# Mutating an antibody Fv against a Neisseriaceae Cro/Cl family regulator

A lysine on a helix, with a positive charge at the end of a long hydrocarbon stem, stood out among the leucines at this binding site. The target was a Cro/Cl family transcriptional regulator from Neisseriaceae, and the binder was an antibody Fv. Every structure and binding outcome described here was computed rather than measured.

Target sequence: MDIREYFTKHPGSQLALAKLLNVTPGFVNHLVMGRRPVPIKYCLQIERYTEGKVTRRDLRPNDFAQIWPELAA

Starting Fv: VH: QVQLVQSGAEVKKPGSSVKVSCKASGGTFKNGLFIWVRQAPGQGLEWMGRINPILGTANYAQKFQGRVTITADKSTTTAYMELSSLRSEDTAVYYCAREEVSGDLIYIVDWGQGTLVTVSS VL: DIQMTQSPSTLSASVGDRVTITCRASQSIYYWLAWYQQKPGKAPKLLIYKASTLYSGVPSRFSGSGSGTEFTLTISSLQPDDFATYYCQQNYELTGTFGQGTKLEIK

Folding the sequences together gives this model.
């Protein structure tokens, strides 16, 4: 599922994710709202945080296969 | 069930540096952060710093800014804390710990055995 | 950094007593507060997180309450194993802070 849908359905703390990523809560909110692209370096951590519900493919739908060739079929 | 194993006790002279290691084993680190906390004899717990071992990003308590460096090796899930310009006041037990981040939960679940660092002339 | 102030610094009590330890934050930390127990020569142990949630395996005589700037840890009936030092910790900021500790001594 996309990250915005996840935080709508799973009201986990954006603050907790901000601490995990070592960024501001405002930065996480921009990622969640789709106001900026999710940086590649955060994608695996977000996938793990959401227990796989938001995948690296969900976070980078247009270029995940170039970034993580193992995810391409 | 993550186990944190720290390097052994050290005796240091004033003005030198110490580097303490902390290796995580025995489980899945998952969404964990390494935390360093020290405790001087007869004193309270003092939060020093935090590192994400995957991202390599750290932050430090203001008191230690400029003297402490926390690093990590993500391949071995090992953190290091280096404290420079040691003074007698830095004599303490230095703990590493794992902070779990899950949903809206953040808490320290695992503690290392502690490393006694003695600073004496 | 957010300052955490515990009271009292030392508390003397008898087995079976009900005790309350208070923790105050210098600004709102909402519910981002944990309580730890530490015995001499040992690493601390988590008792309570999210201000009021009991950690797995912690006896039900321990309880936490509060939000914002005022928090309490209560032990409803002291047992011999409960004589220790207790710390609160805020986890609202990127840099955590501990209270100075409350030593719970046998009367």
């Amino acid at each position: 599922m996309d990250i915005r849908e996840y935080f709508t359905k799973h009201p986990g703390s954006q603050l907790a994710l901000a601490k995990l990523l070592n960024v501001t809560p405002g930065f996480v909110n921009h990622l969640v709202m789709g106001r900026r692209p999710v940086p590649i370096k955060y994608c695996l951590q977000i996938e793990r945080y959401t227990e796989g519900k938001v995948t690296r493919r969900d976070l980078r739908p247009n270029d995940f296969a170039q970034i993580w060739p193992e995810l391409a079929a | 069930q993550v186990q944190l194993v720290q390097s052994g006790a050290e005796v240091k002279k004033p003005g030198s540096s110490v580097k303490v290691s902390c290796k995580a084993s025995g489980g899945t680190f998952k969404n964990g952060l390494f935390i360093w906390v020290r405790q001087a004899p007869g004193q309270g717990l003092e939060w020093m710093g935090r590192i994400n071992p995957i991202l390599g990003t750290a932050n430090y308590a203001q008191k230690f800014q400029g003297r402490v460096t926390i690093t990590a090796d993500k391949s071995t899930t090992t953190a290091y804390m280096e404290l420079s310009s040691l003074r007698s006041e830095d004599t303490a037990v230095y703990y590493c710990a794992r902070e779990e981040v899950s949903g809206d939960l953040i808490y320290i679940v695992d503690w290392g055995q502690g490393t006694l660092v003695t600073v004496s002339s | 950094d957010i300052q955490m102030t515990q009271s009292p610094s030392t508390l003397s009590a008898s087995v079976g007593d009900r005790v309350t330890i208070t923790c105050r934050a210098s600004q709102s930390i909402y519910y981002w507060l944990a309580w730890y127990q530490q015995k001499p020569g040992k690493a601390p142990k988590l008792l309570i997180y999210k201000a009021s949630t009991l950690y797995s395996g912690v006896p039900s005589r321990f309880s936490g309450s509060g939000s914002g700037t005022e928090f309490t840890l209560t032990i409803s009936s002291l047992q011999p194993d409960d004589f220790a030092t207790y710390y609160c910790q805020q986890n609202y900021e990127l840099t955590g802070t501990f209270g100075q500790g409350t030593k719970l001594e046998i009367k």

Binder residues are marked heavy or light, and unmarked residues belong to the target. Numbering is sequential along each chain and follows no antibody scheme.

In the starting model, that lysine, Lys19, formed hydrogen bonds to the backbone of light Asn91 and light Glu93, rested against light Leu94, and lay near the like charge of heavy Arg50. Light-chain aromatic rings covered Leu15, while the heavy chain reached across Ala16, Leu20, Leu21 and Asn22 to the helical residues Tyr42, Gln45, Arg48 and Tyr49. A script chose the mutations, and each trial was built on and compared with the running best.

Trial 1. Heavy P53R and heavy I54L, neighbours in CDR-H2, were predicted to destabilize the complex. Heavy Pro53 had made no steady target contact, while heavy Ile54 had packed against Gln45. The variant could not be placed reliably, so its contacts were unknown. Losing the proline may have loosened the loop, but neither mutation was tested alone. The start remained the running best.

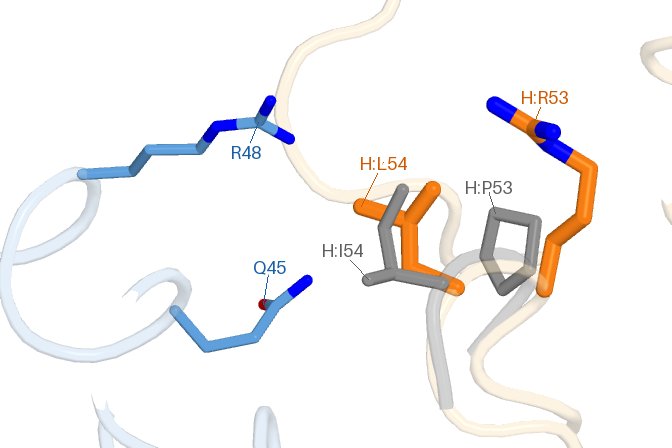
Heavy P53R and heavy I54L near Gln45 and Arg48, with old side chains in gray, new ones in orange and target residues in blue. Each close-up shows one of several predicted models, with close polar atoms joined by dashes; some don't hold up in repeat predictions, and the text doesn't count them.

Trial 2. With heavy L33I in CDR-H1 and heavy I54L, predicted affinity rose. Heavy Ile33 lay against Leu20 as the leucine had, and heavy Leu54 took over the contact with Gln45. Both swaps moved a branch point while preserving size and hydrophobicity, so a better fit was plausible, although the unchanged partners offered no clear explanation. Both mutations were carried forward.

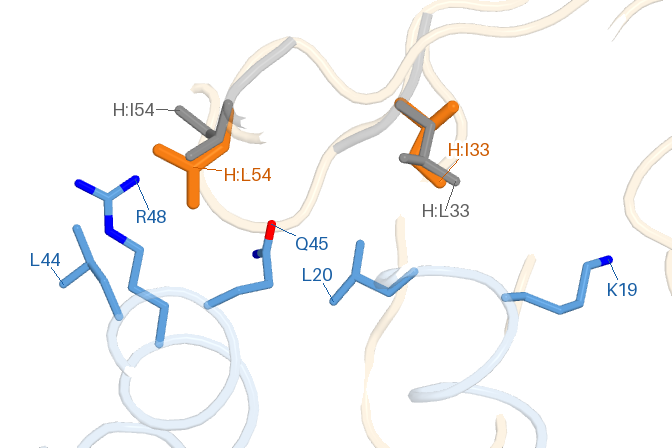
Heavy L33I and heavy I54L with Lys19, Leu20, Leu44, Gln45 and Arg48.

Trial 3. Light W32Y, alone in CDR-L1, improved the modelled interface. The tyrosine covered Leu15 as the tryptophan had, and elsewhere heavy Glu99 gained a salt bridge with Lys19. A single ring was evidently enough for this leucine, and its smaller bulk may have let the neighbouring loops settle around the lysine. This variant became the running best.

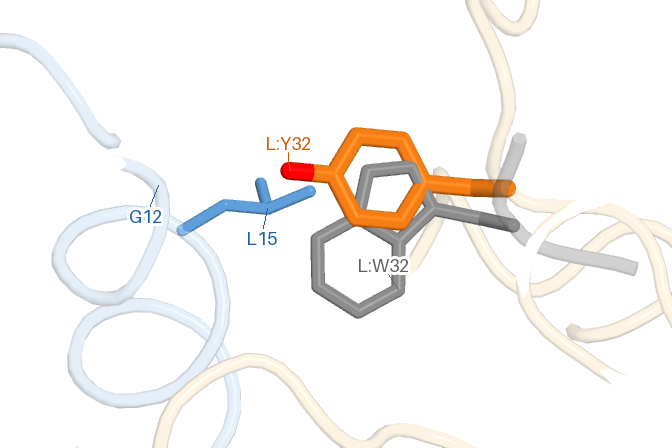
Light W32Y beside Gly12 and Leu15.

Trial 4. Heavy S102T and heavy G103P, both in CDR-H3, decreased predicted affinity. Heavy Ser102 had only grazed Tyr49, and the threonine grazed Ala16 as well. Heavy Gly103 had made a backbone hydrogen bond to Tyr49, whereas the proline leaned on Ser13 and Tyr49. Proline restricts the backbone and has no amide hydrogen, and in this setting its packing may not have repaid the lost bond. Neither mutation was kept.

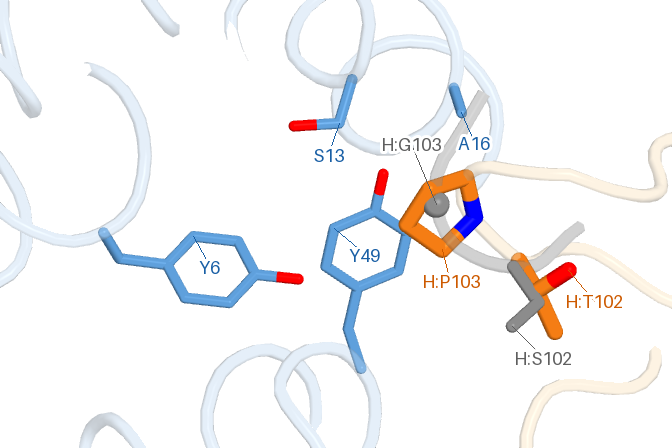
Heavy S102T and heavy G103P with Tyr6, Ser13, Ala16 and Tyr49.

Trial 5. When heavy G103P was paired with light Y92L in CDR-L3, predicted affinity fell sharply. The original residues had supplied the backbone hydrogen bond to Tyr49 and packing against Leu15, respectively. No dependable arrangement emerged for the variant. Disturbing separate parts of this interface at once may have been too costly, and the pair was dropped.

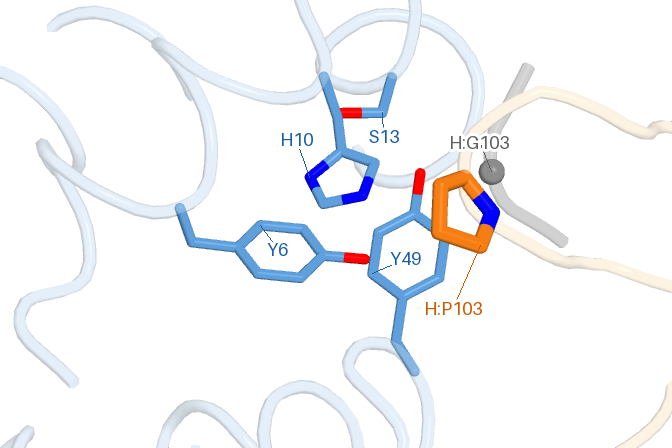
Heavy G103P with Tyr6, His10, Ser13 and Tyr49.

Trial 6. A variant carrying heavy G103P and heavy D104E was expected to be a weaker binder. The proline again exchanged the hydrogen bond for packing against Ser13 and Tyr49. Heavy Asp104 had brushed Gly12 and Ser13, but the longer glutamate found no steady partner. Lys19 gained a hydrogen bond with light Asn91 and lost its salt bridge with heavy Glu99, possibly a poor exchange for a charged group. The running best was unchanged.

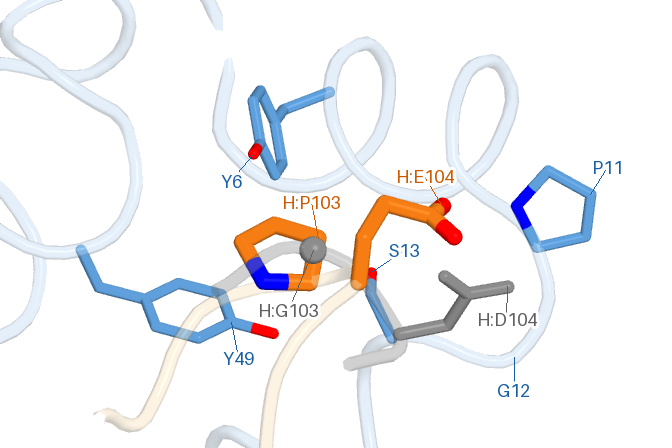
Heavy G103P and heavy D104E with Tyr6, Pro11, Gly12, Ser13 and Tyr49.

Trial 7. After heavy R50T in CDR-H2 and light Y92K, the modelled interface deteriorated. In the running best, heavy Arg50 had hydrogen-bonded to the backbone of Lys19, while the short threonine only skimmed Asn22. Light Lys92 scarcely reached Leu15, which the tyrosine had covered. Heavy Leu55 gained packing against Gln45, and heavy Leu54 lost it against Arg48. The lost contacts, or a new positive charge in the loop holding Lys19, could have been responsible. Both mutations were discarded.

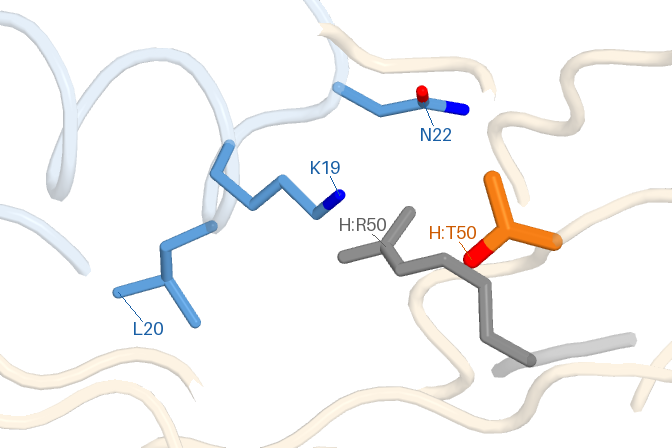
Heavy R50T near Lys19, Leu20 and Asn22.

Trial 8. Heavy L55H in CDR-H2 and light L94D in CDR-L3 were predicted to destabilize the complex severely. Heavy Leu55 had nestled against Leu21 and Tyr42, and light Leu94 against Lys19. The variant's position on the target was uncertain. An aspartate near a lysine can look attractive, but both mutations put polar groups where there had been nonpolar packing, a likely cost. Neither was retained.

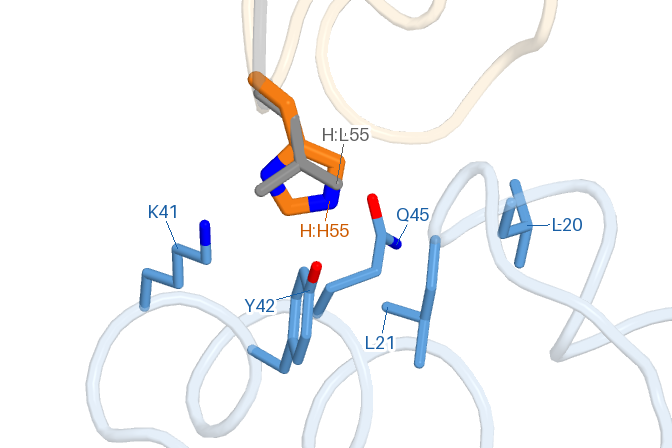
Heavy L55H, laid onto the earlier design's pose, with Leu20, Leu21, Lys41, Tyr42 and Gln45.

Trial 9. Heavy I33F and heavy L105G increased predicted affinity. The phenylalanine kept the contact with Leu20 and offered it a broader nonpolar face. Heavy position 105, in CDR-H3, had no steady target contact before or after, so any effect of the glycine was probably on loop shape. The salt bridge from heavy Glu99 to Lys19 disappeared, and the contacts did not fully explain the gain. The pair entered the running best.

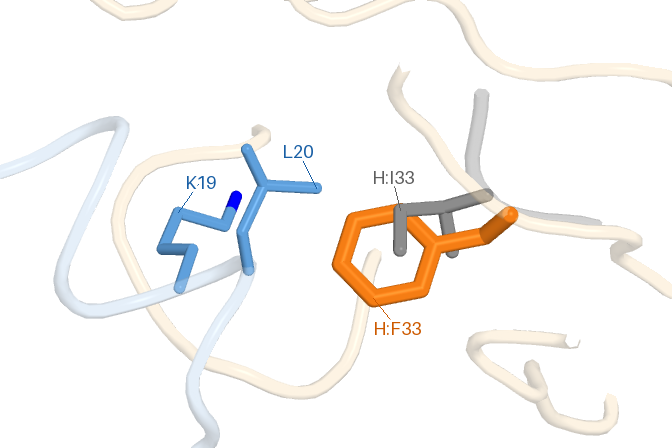
Heavy I33F beside Lys19 and Leu20.

Trial 10. With heavy N31D in CDR-H1 and heavy D104H, the Fv was expected to be a much weaker binder. Heavy Asn31 had packed against Leu20 and Arg48 and hydrogen-bonded to Gln45 and the Arg48 backbone. Heavy Asp104 had made only glancing contacts. The variant gave no trustworthy placement, but aspartate cannot donate hydrogen bonds as the asparagine amide does, which made that mutation a reasonable suspect. Both were set aside.

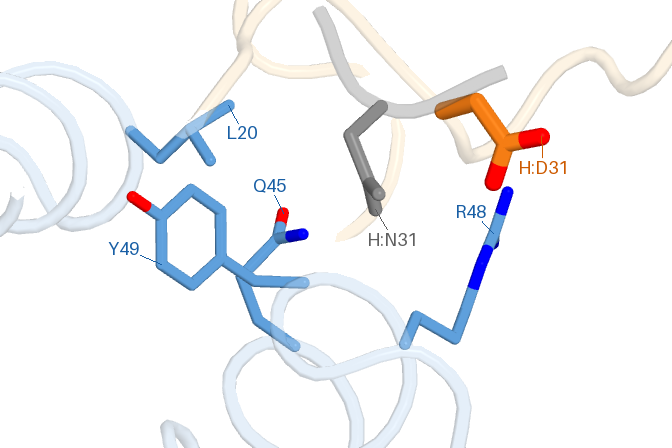
Heavy N31D, superimposed on the earlier design's pose, with Leu20, Gln45, Arg48 and Tyr49.

Trial 11. Heavy G103P and light Y92L were tried again on the newer running best, and predicted affinity fell. The proline traded the backbone hydrogen bond for packing against Ser13 and Tyr49, and light Leu92 maintained contact with Leu15. Heavy Phe33 gained contact with Lys19, but heavy Thr57 no longer packed against Asn22, nor heavy Val101 against Tyr49. The losses may have outweighed the gains, and the pair was not kept.

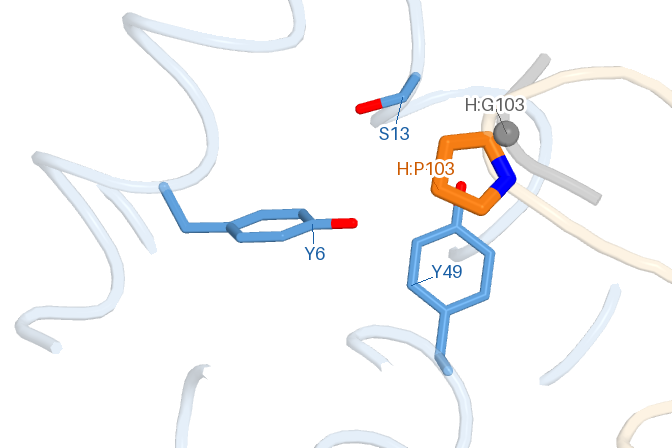
Heavy G103P near Tyr6, Ser13 and Tyr49.

Trial 12. Following heavy F29W in CDR-H1 and light Y31N in CDR-L1, the modelled interface deteriorated greatly. The backbone of heavy Phe29 had hydrogen-bonded to Arg48, which the tryptophan merely brushed, and light Asn31 lost the tyrosine's faint contact with Gly12. Packing also vanished between heavy Thr57 and Asn22 and between heavy Ile106 and Lys19. These remote losses suggested that one or both original rings helped position the loops. The running best stood.

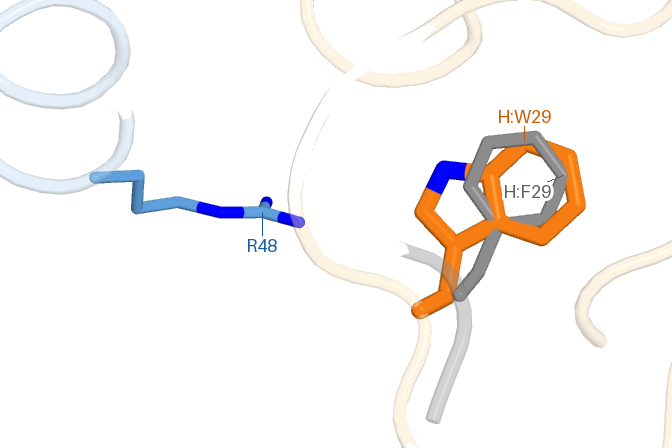
Heavy F29W beside Arg48.

Trial 13. Heavy N59D in CDR-H2 with heavy G103F brought a large decrease in predicted affinity. Heavy Asn59 had hydrogen-bonded to Asn22, and the heavy Gly103 backbone to Tyr49. The new complex was too uncertain for its contacts to be read. A bulky ring replacing glycine or an added negative charge might have been the obstacle, and neither went forward.

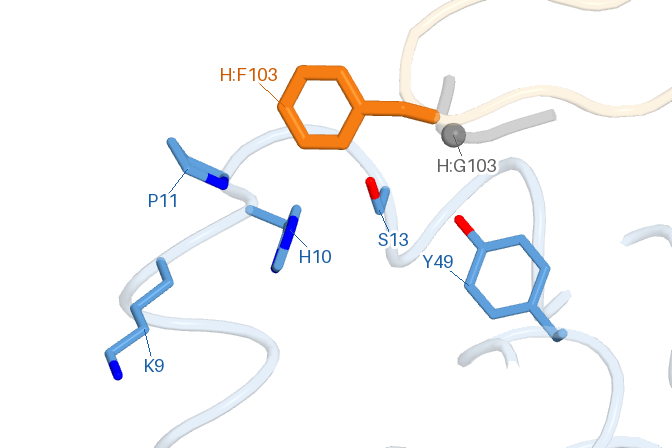
Heavy G103F, laid onto the earlier design's pose, with Lys9, His10, Pro11, Ser13 and Tyr49.

Trial 14. Heavy R50L and heavy G103P were predicted to stabilize the complex. Heavy Leu50 made no steady target contact, but it removed the positive charge beside Lys19, which regained its salt bridge with heavy Glu99 and packed against heavy Phe33. The proline gave up the backbone hydrogen bond and lay against Tyr6 and Tyr49. Heavy Thr57 and heavy Asn59 lost their hold on Asn22, as did heavy Val101 on Tyr49. Relief of repulsion was a plausible reason for the gain, yet removing the arginine had not sufficed in trial 7, so the replacement or its companion probably mattered. Both mutations were carried forward.

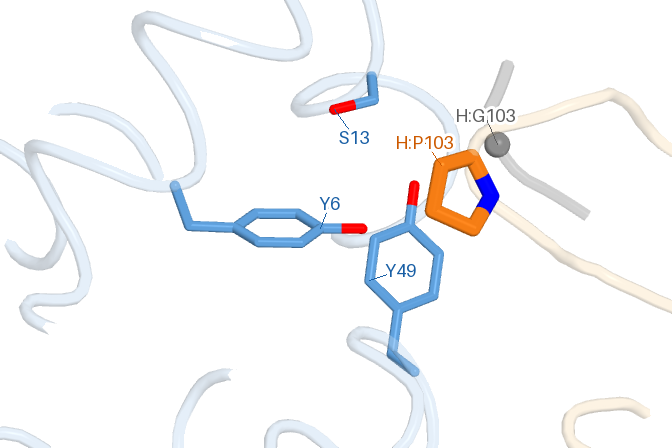
Heavy G103P with Tyr6, Ser13 and Tyr49.

Trial 15. On adding heavy S102T and light Y92L, predicted affinity rose. The threonine, like the serine, only grazed Ala16 and Tyr49. Light Leu92 gave up the tyrosine's packing against Leu15 and just brushed Lys19, while light Tyr30 took up contact with Leu15, perhaps compensating. Both mutations had appeared in unfavourable pairs while heavy Arg50 was present, suggesting that their value depended on the surrounding sequence. The variant became the running best.

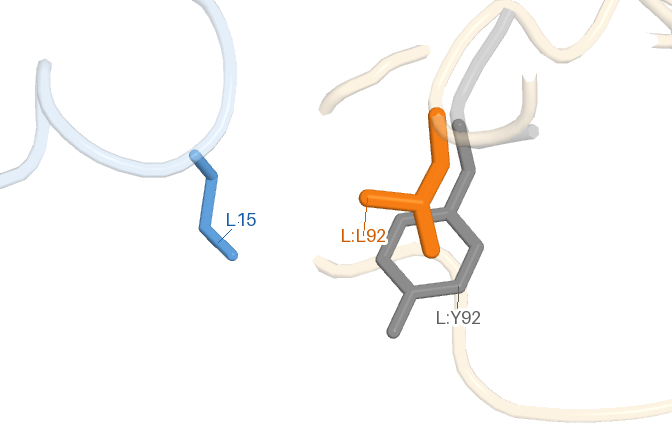
Light Y92L near Leu15.

Trial 16. Heavy F33H with heavy L55Y was expected to give a far weaker binder. Heavy Phe33 had covered Lys19 and Leu20, and heavy Leu55 had fitted against Leu21 and Tyr42. No reliable binding geometry was found for the variant. Histidine may have been too polar for the first patch, or tyrosine too large for the second. Both were rejected.

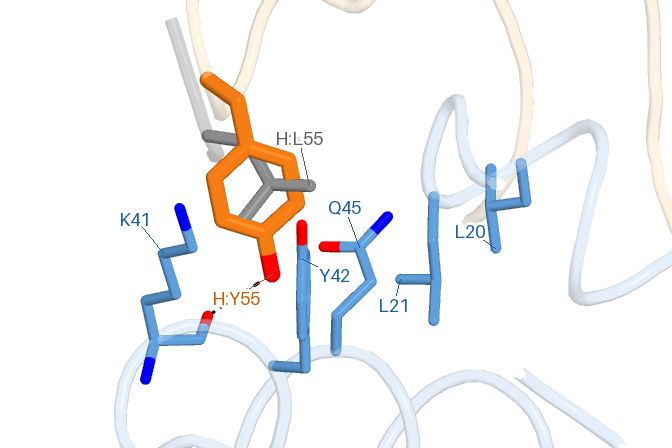
Heavy L55Y, superimposed on the earlier design's pose, with Leu20, Leu21, Lys41, Tyr42 and Gln45.

The overall best was the design from trial 15, which had a confidently modelled interface and was expected to be a much stronger binder than the start. It differed by heavy L33F, R50L, I54L, S102T, G103P and L105G, and by light W32Y and Y92L.

Final Fv: VH: QVQLVQSGAEVKKPGSSVKVSCKASGGTFKNGFFIWVRQAPGQGLEWMGLINPLLGTANYAQKFQGRVTITADKSTTTAYMELSSLRSEDTAVYYCAREEVTPDGIYIVDWGQGTLVTVSS VL: DIQMTQSPSTLSASVGDRVTITCRASQSIYYYLAWYQQKPGKAPKLLIYKASTLYSGVPSRFSGSGSGTEFTLTISSLQPDDFATYYCQQNLELTGTFGQGTKLEIK

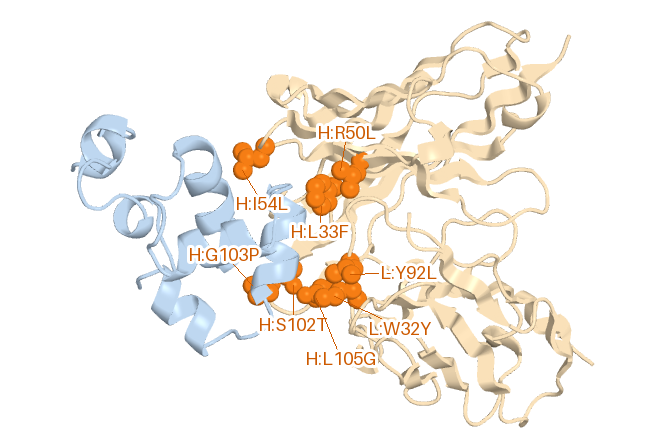
The whole final complex, with the target pale blue, the binder pale orange and side chains that differ from the start as orange spheres.

For this target, the predictions favoured surrounding Lys19 with complementary chemistry: an acid at heavy 99, backbone hydrogen bonds at light 91 and 93, and nonpolar side chains at heavy 33 and light 94, with an uncharged leucine at heavy 50. They also favoured hydrophobic cover for its neighbours. Tyrosines at light 30 and 32 met Leu15, heavy Val101 and heavy Ile106 met Ala16, heavy Phe33 met Leu20, and heavy Leu55 met Leu21 and Tyr42. Further along, the amides of heavy Asn31 and heavy Asn52 bonded to Gln45 and the target backbone, while heavy Leu54 lay against Leu44 and Gln45.

The predictions disfavoured variants with polar replacements at heavy 33, heavy 55 or light 94, an acid at heavy 31, or extra aromatic bulk at heavy 29 or 103, though each warning came from paired mutations. Proline at heavy 103 could cover Tyr49 but was favoured only alongside heavy Leu50, so it is best judged together with the residues around Lys19.